Substitutions in a minibinder against a Chloroflexota HEAT repeat domain-containing protein

Target sequence: MTDPDPNVVRQLLAELRDFDKEKRRTAVMKLGMIGGEEAVQTLIMVVKNRNEDLIVRGRAALMLGKLGDTRAVGPLIEALDAPGYQTRLYAVQSLGKLGDQRAIGPLLRMFETSHDKFREAARESLRRLGYDPEREKATEATAEVESKSER

Starting binder sequence: QRSPSALRKMLADAQAVLLQAFADYVARRASGDDDDDDDDDDDDDDDMVRFFYSMYAFLYDLAKSQ

Predicted structure:
């Protein structure tokens, strides 16, 4: 597979800096679809950008899971606490797709503190990481470990 | 630049991502139709139509460049 056309990448990077958030919202997806080293680096910066439009950040989180580069794991873990419904949901899903064990603790906390769609998304991503929170009773064991200083 | 089979795969992957984005949009609307928490994620309810149109145009241009 060859690298993406550098002219297309340059154009998408310019669109991702456009004042019009609708242009940024589509450019972030397009960049993730063509992929490549610059796409990974740029989408990591986008998902971390607290001043960016919430839809743009969420779509960056989605595309990082599709791209499969584990450099996104740290940024996506931080995105679990970010504002924006899509940003949090896509971060949960993408962490499961990336398969890095660093995500287990954060995803377990999401599972424990959420309901409905977020709880189910966290469960599925934990399953993809090889962790079943209900079968292992890991939350209860973790809580007992944390409280063992009282014994 | 890309072979026809590589282009088909990229277009199929793009379609899968678009379908996921649409399904997530629909699911969110179904769960929160009567709330007033729209200020967190979106200023404009019509952005999904514009989004899908722009993605279609992009994929068309990409296929044409092959």
């Amino acid at each position: 597979m060859t690298d993406p056309d550098p002219n297309v990448v340059r154009q998408l990077l310019a669109e991702l800096r456009d004042f019009d958030k609708e242009k940024r919202r589509t450019a972030v997806m397009k960049l993730g679809m063509i992929g490549g080293e610059e796409a990974v680096q740029t989408l990591i910066m986008v998902v971390k950008n607290r001043n960016e439009d919430l839809i743009v950040r969420g779509r960056a989180a989605l595309m990082l899971g599709k791209l499969g580069d584990t450099r996104a794991v740290g940024p996506l873990i931080e995105a679990l606490d970010a504002p924006g419904y899509q940003t949090r949901l896509y971060a949960v899903q993408s962490l499961g797709k990336l398969g890095d064990q660093r995500a287990i603790g954060p995803l377990l906390r999401m599972f424990e503190t959420s309901h409905d769609k977020f709880r189910e998304a966290a469960r599925e991503s934990l399953r993809r990481l090889g962790y079943d929170p209900e079968r292992e009773k890991a939350t209860e064991a973790t809580a007992e470990v944390e409280s063992k200083s009282e014994r | 630049q890309r072979s026809p089979s590589a282009l088909r795969k990229m277009l199929a992957d793009a379609q899968a991502v678009l379908l996921q984005a649409f399904a997530d949009y629909v699911a969110r609307r179904a769960s929160g139709d009567d709330d007033d928490d729209d200020d967190d994620d979106d200023d404009d309810d019509d952005d999904m139509v514009r989004f899908f149109y722009s993605m279609y145009a992009f994929l068309y241009d990409l296929a044409k460049s092959q």

The site lies across several helices of the target, a HEAT repeat domain-containing protein from Chloroflexota. Target residues M29, M33 and I34 offer a nonpolar surface, accompanied by the basic K21, R25, K30, R59 and K66, the acidic E22, and the aromatic Y85 and Y90.

The 66-residue binder has two helices joined by an aspartate-rich loop. On its first helix, A14, V17 and L18 gather around target M33, D24 hydrogen-bonds to target Y90, and R28 rests against target Y85. On its second, F51, M55 and F58 cover the target from T26 to I34. This design is the initial baseline, and each round modifies whichever design is best at that point. All structures and outcomes here are computational predictions of the interface, with no experimental measurement.

Round 1 introduces D24->W + D40->M + M55->Y, and the binder's predicted hold on the target is weaker. In the baseline, D24 bonds to target Y90, M55 lies among target M29, K30 and M33, and D40 in the loop has no regular partner. The variant cannot be placed reliably, so its contacts are unknown. Large rings may fit poorly at either helical position, but their effects cannot be separated. The substitutions are dropped.

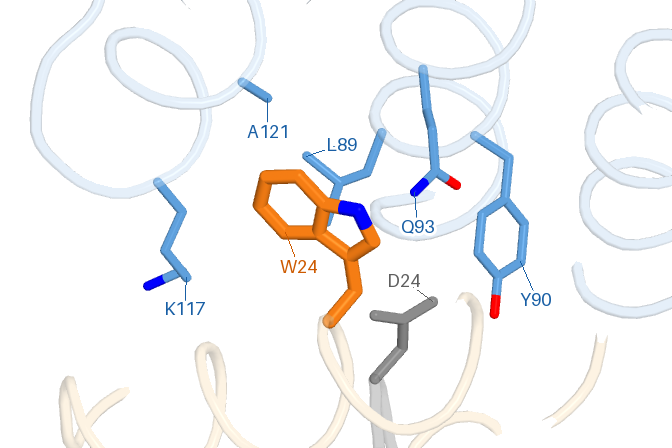
Binder D24->W is shown near target L89, Y90 and Q93, with the old side chain gray, the new one orange and target residues blue. The close-ups each come from a single predicted structure, whose polar contacts are dashed; some don't hold up in repeat predictions, and the text doesn't count them.

In round 2, with D33->E present, binding is predicted to hold steady. This loop substitution keeps the negative charge and lengthens the side chain by a methylene group. Neither residue engages the target consistently, which probably explains the indifference. The baseline keeps D33.

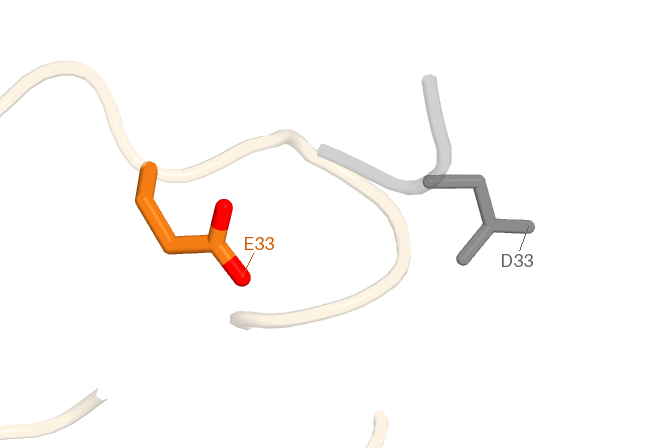
Binder D33->E is shown with the old binder overlaid on the new pose and no target residue near enough to draw.

Round 3 tests A14->S + R28->Q + F58->R, and predicted affinity declines from the baseline. Beforehand, A14 touches target M33, R28 touches target Y85, and F58 lies against target K30 and I34. No dependable pose emerges afterward. Serine brings a hydroxyl to a nonpolar contact, and arginine at position 58 would put positive charge beside a target lysine. Either could contribute, and the set is discarded.

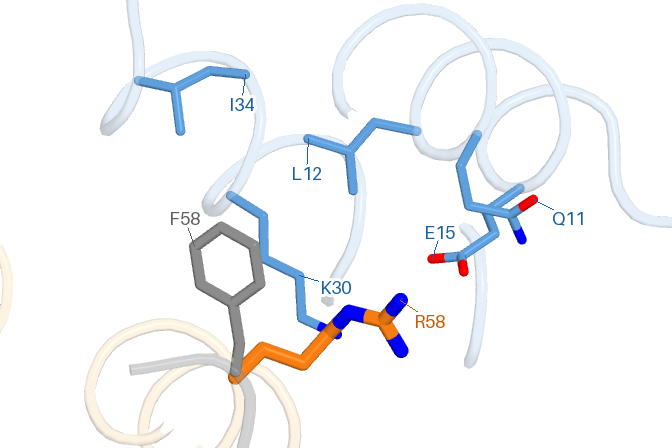
Binder F58->R is overlaid on the earlier pose, near target L12, E15, K30 and I34.

For the round 4 variant, Q1->Y + R2->T + D44->Y, we would expect weaker binding than the baseline's. At the binder's N terminus, Q1 only grazes target D5 and R2 only grazes target P4 and I34, while D44 in the loop has no lasting contact. The variant's placement is uncertain, and these sparse contacts do not explain the loss. The baseline stands.

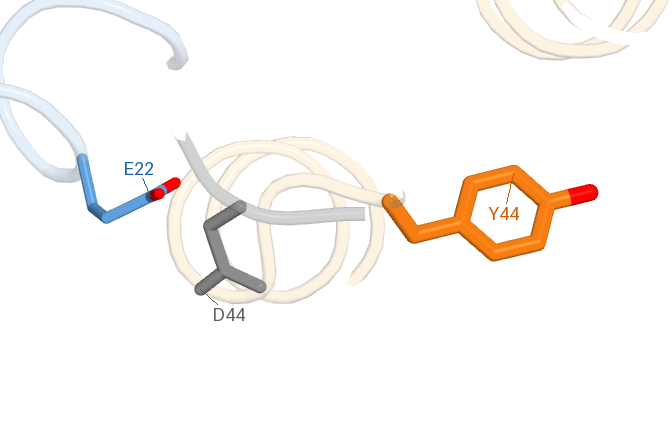
Binder D44->Y is overlaid on the earlier pose, beside target E22.

In the round 5 variant, Q20->W + D47->E + F51->Y, the modelled hold on the target is weaker. Originally Q20 brushes target L62 and Y90, D47 forms a salt bridge with target R25 close to the like-charged E22, and F51 meets target T26, M29 and R59. Every replacement is larger, so crowding is possible, but there is no trustworthy pose to confirm it. None is kept.

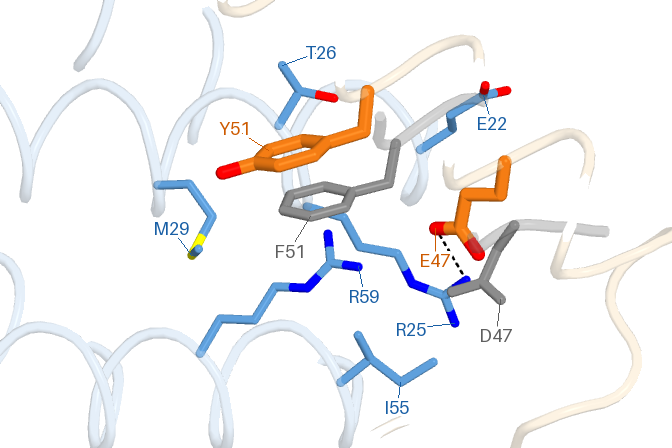
Binder F51->Y and D47->E are shown with target E22, R25, T26, M29 and R59.

Round 6 brings L18->M + D41->P + D42->A, with which the binder is predicted to maintain its grip. Position 18 loses its contact with target M33, and the two loop positions lack steady partners before and after. Elsewhere, binder F51 leaves target T26, while binder D37 reaches target G84 and hydrogen-bonds to the backbone of Y85. These gains and losses may cancel. The baseline is unchanged.

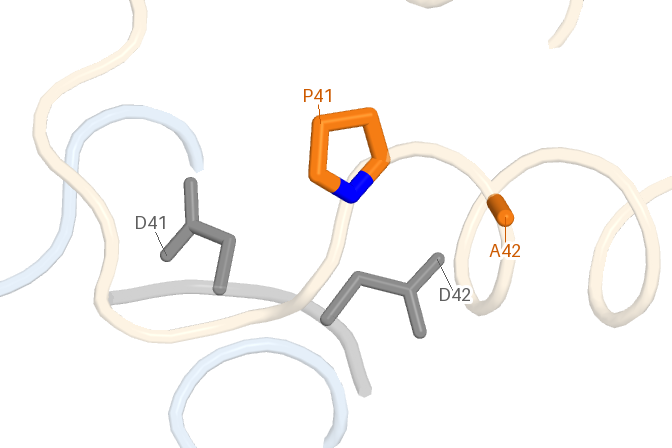
Binder D41->P and D42->A are shown with the old binder overlaid on the new pose and no target residue in range.

Round 7, F52->Y, shows no real departure from the baseline in computed affinity. Although this second-helix position neighbors F51, neither ring makes sustained contact with the target, so the added hydroxyl seems to have little to act on. Binder D38 gains packing against target Y85 and a hydrogen bond to its backbone, without evident benefit. F52 stays.

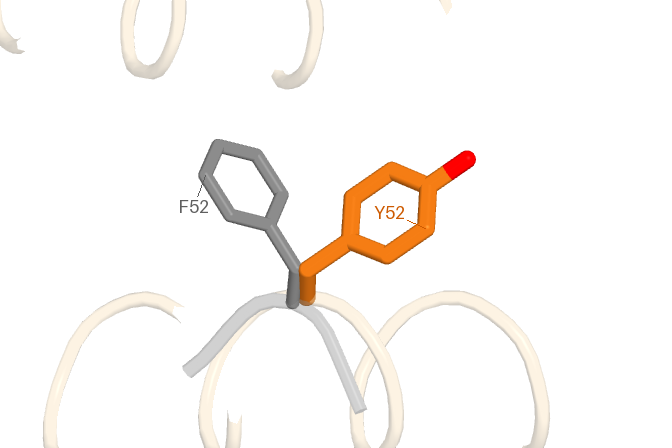
Binder F52->Y is shown with no target residue close enough to draw.

For L18->M alone, in round 8, we would expect binding on par with the baseline's. This time methionine preserves the contact with target M33, consistent with one nonpolar side chain standing in for another of similar size. Binder D42 gains a salt bridge to target K21 but also approaches the acidic target D53. The substitution is not carried forward.

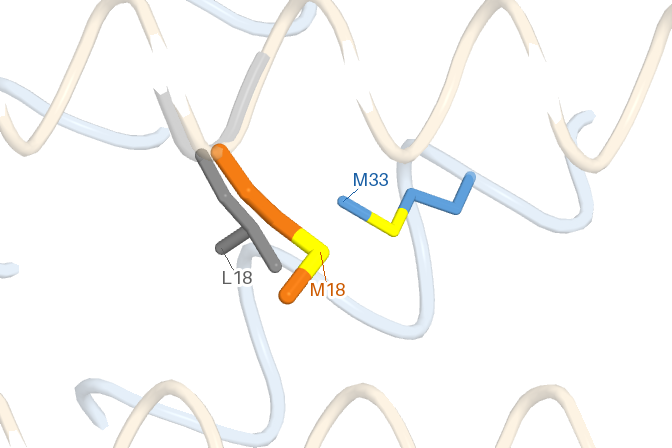
Binder L18->M is shown beside target M33.

In the round 9 variant, Q1->G, the predicted hold on the target is essentially unchanged. Removing the terminal side chain costs only a glancing contact with target D5, which suggests that it contributes little. Binder L59 newly touches target M33, and the starting design remains the baseline.

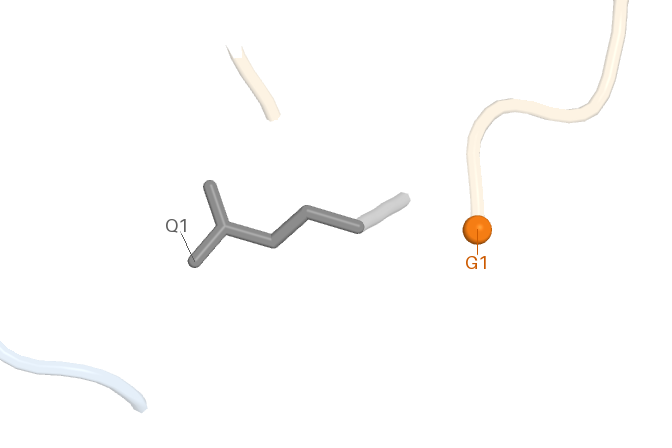
Binder Q1->G is shown with the old binder overlaid on the new pose and no target residue nearby.

With R2->A + M48->Q + F58->G in round 10, the binder's hold is predicted to loosen. R2 is peripheral and M48 only skims target R59, whereas F58 sits against target K30 and I34. The variant has no reliable pose. Glycine removes the ring and tends to destabilize helices, making position 58 a plausible cause, although it is not tested alone. The set is dropped.

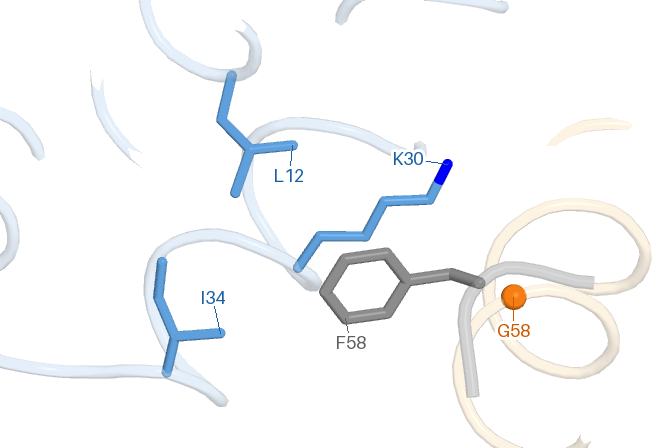
Binder F58->G is overlaid on the earlier pose, with target L12, K30 and I34.

Round 11 combines R28->G + D43->L + F51->E, and predicted affinity improves greatly over the baseline. Where F51 lay against target T26, M29 and R59, E51 forms a salt bridge with R59, despite the nearby negative charge of target E22. Loop position 43 exchanges a salt bridge to target K21 for nonpolar packing against target I55. G28 retains only a faint contact with target Y85.

The pose also shifts: binder Y25 joins L43 at target I55, and binder L18 moves from target M33 to M29. Pairing the arginine, covering the isoleucine and removing a positive charge from a binder facing a basic site could all help, but the credit cannot be divided. All three substitutions enter the new baseline.

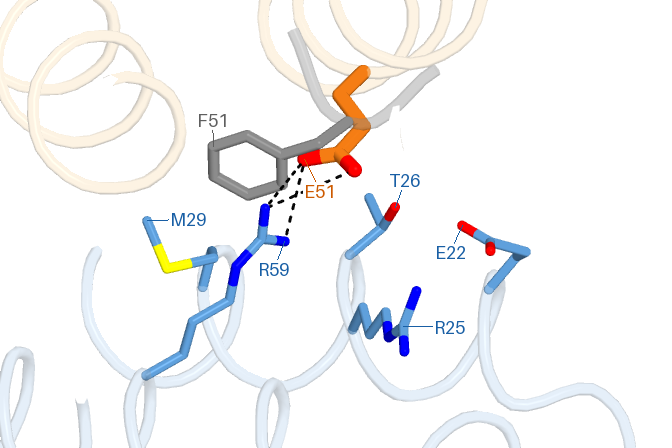
Binder F51->E is shown among target E22, R25, T26, M29 and R59.

For D35->F + D36->V + M55->D, in round 12, we would expect far weaker binding than the baseline's. In that baseline, D35 forms a salt bridge with target R88 and touches P83, D36 grazes target L54, and M55 still sits among target M29, K30 and M33. The variant cannot be positioned with confidence. Phenylalanine cannot keep the salt bridge, and burying aspartate between methionines would probably be costly even with a lysine nearby. The substitutions are discarded.

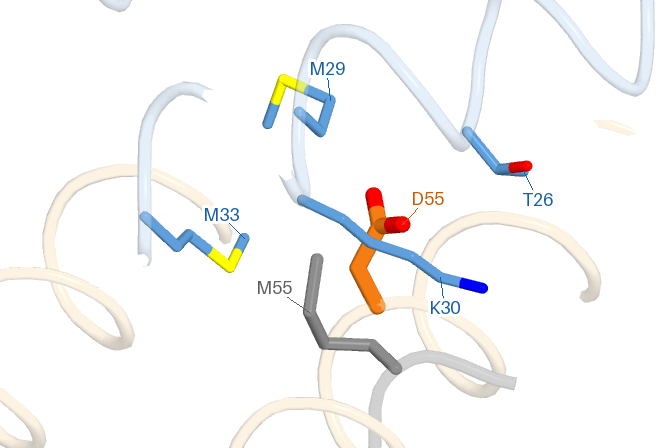
Binder M55->D is shown with target T26, M29, K30 and M33.

In the round 13 variant, A21->R + D24->R + D35->Q, the modelled hold is far weaker. The small A21 lightly touches target M29, R59, L62, Q86 and Y90. Arginine there pairs with target E22 but comes close to the positive R25 and R59. R24 contacts target Q86 in place of bonding to Y90, and Q35 gives up the salt bridge to target R88.

The pose shifts, taking binder Y25 and L43 off target I55. New bonds from binder D13 to target K66 and from binder Q20 to target Y90 apparently do not compensate. Added bulk and positive charge seem ill suited to this basic surface, and the baseline is retained.

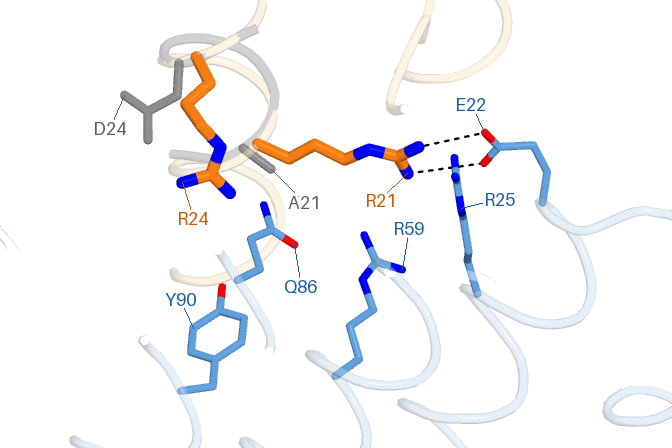
Binder A21->R and D24->R are shown with target E22, R25, R59, Q86 and Y90, the old binder overlaid on the new pose.

Round 14 makes the single substitution V17->F, with which the hold is predicted to tighten. Valine at this first-helix position contacts target M29, M63 and K66, whereas phenylalanine contacts target L62, M63 and K66. The larger ring probably covers these nonpolar side chains and the lysine's hydrocarbon stem more fully. Elsewhere, the backbone of binder Q20 hydrogen-bonds to target Y90, binder E51 bonds to target T26, and binder L62 meets target V8, suggesting that both helices seat better. F17 joins the baseline.

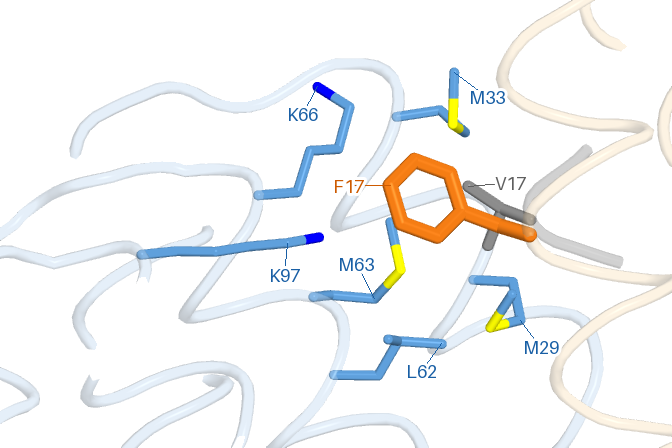
Binder V17->F is shown with target M29, M33, L62, M63 and K66.

Round 15, A21->L + D36->T + S54->E, gives a decline in computed affinity. Position 21 trades a hydrogen bond between its backbone and target Q86 for packing against target M29. E54 replaces serine's hydrogen bond to target K30 with a salt bridge, and position 36 stays marginal. These exchanges look reasonable locally, but the binder shifts, separating its A14, L18 and Q20 backbone from target M33, M29 and Y90, respectively. Leucine may be too large at position 21, as arginine may have been. The set is not kept.

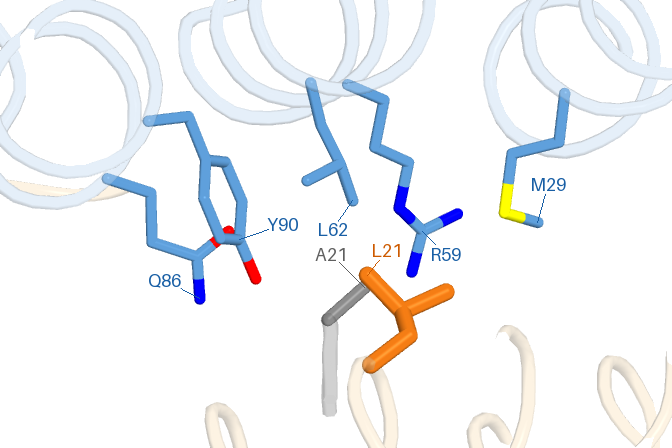
Binder A21->L is shown among target M29, R59, L62, Q86 and Y90.

For L18->Y + D40->Y + F58->M, in round 16, we would expect much weaker binding. Y18 still touches target M29, while Y40 abandons a salt bridge with target K21 and rests against target Q86. M58 keeps target L12, K30 and I34 but, unlike phenylalanine, misses V8. Binder L62 also loses target V8, and binder E51 loses its bond to target T26. The lost charge pair and a less settled second helix may both matter. The baseline stays.

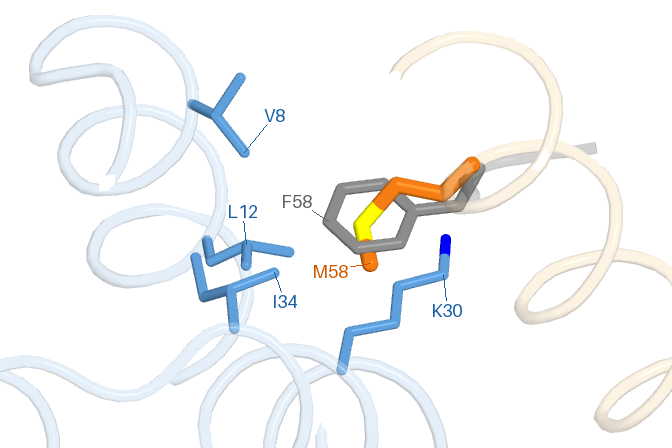
Binder F58->M is shown with target V8, L12, K30 and I34.

In round 17, with D24->W alone, the predicted hold on the target is far weaker. Tryptophan keeps the packing against target L89 and Y90 and adds Q93, but the hydrogen bond to Y90 disappears, as does the one from the binder's Q20 backbone. Binder Y25 moves from target I55 to Q86, and binder D33 loses its salt bridge to target R88. Binder L18 and L59 gain contact with target M33, yet extra packing seems a poor exchange for a compact hydrogen-bonding group. The same substitution may have contributed in round 1. D24 is retained.

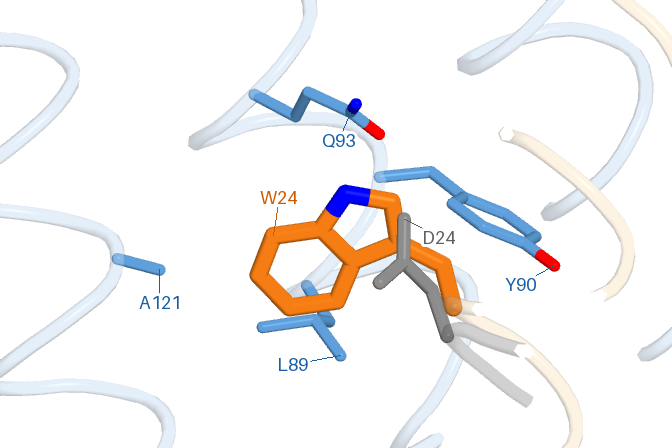
Binder D24->W is shown with target L89, Y90 and Q93, the old binder overlaid on the new pose.

With binder L62->P in round 18, predicted binding holds about level. Both residues touch target V8. Proline usually disrupts a helix, but this position lies near the binder's C terminus, where a distortion may spare the main interface. The baseline keeps leucine.

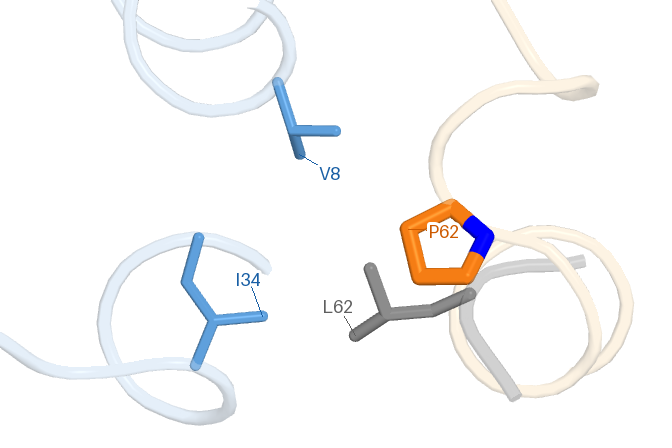
Binder L62->P is shown near target V8 and I34.

The best design overall is that of round 14, which carries V17->F + R28->G + D43->L + F51->E. It is predicted to bind far better than the starting design, and its interface is modelled with confidence.

Final binder sequence: QRSPSALRKMLADAQAFLLQAFADYVAGRASGDDDDDDDDDDLDDDDMVREFYSMYAFLYDLAKSQ

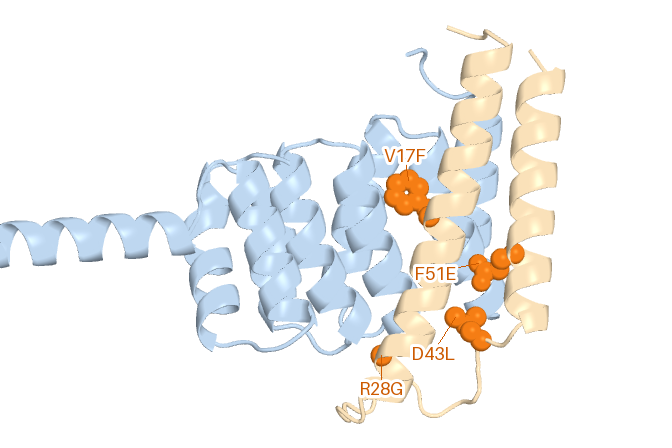
The whole final complex is shown with the target pale blue, the binder pale orange and the side chains that differ from the start as orange spheres.

The predictions favor a binder with a nonpolar center and acidic partners for the target's basic residues. The clearest evidence, from single substitutions, supports an aromatic ring at binder position 17 against target L62, M63 and K66, and a compact hydrogen-bonding aspartate at 24 facing target Y90. Grouped substitutions support, less directly, glutamate at 51 for target R59, leucine at 43 for target I55, methionine at 55 between target M29 and M33, and phenylalanine at 58 across target V8, L12, K30 and I34. Binder position 18 accepts leucine or methionine, and loop aspartates pair with target K21, R25 and R88.

The predictions disfavor tryptophan at binder position 24 and, more tentatively, bulk at 21, charge at 55, loss of the ring at 58, and removal of the salt-bridging aspartates at 35 and 40. Conservative substitutions at positions that do not touch the target offer little expected gain.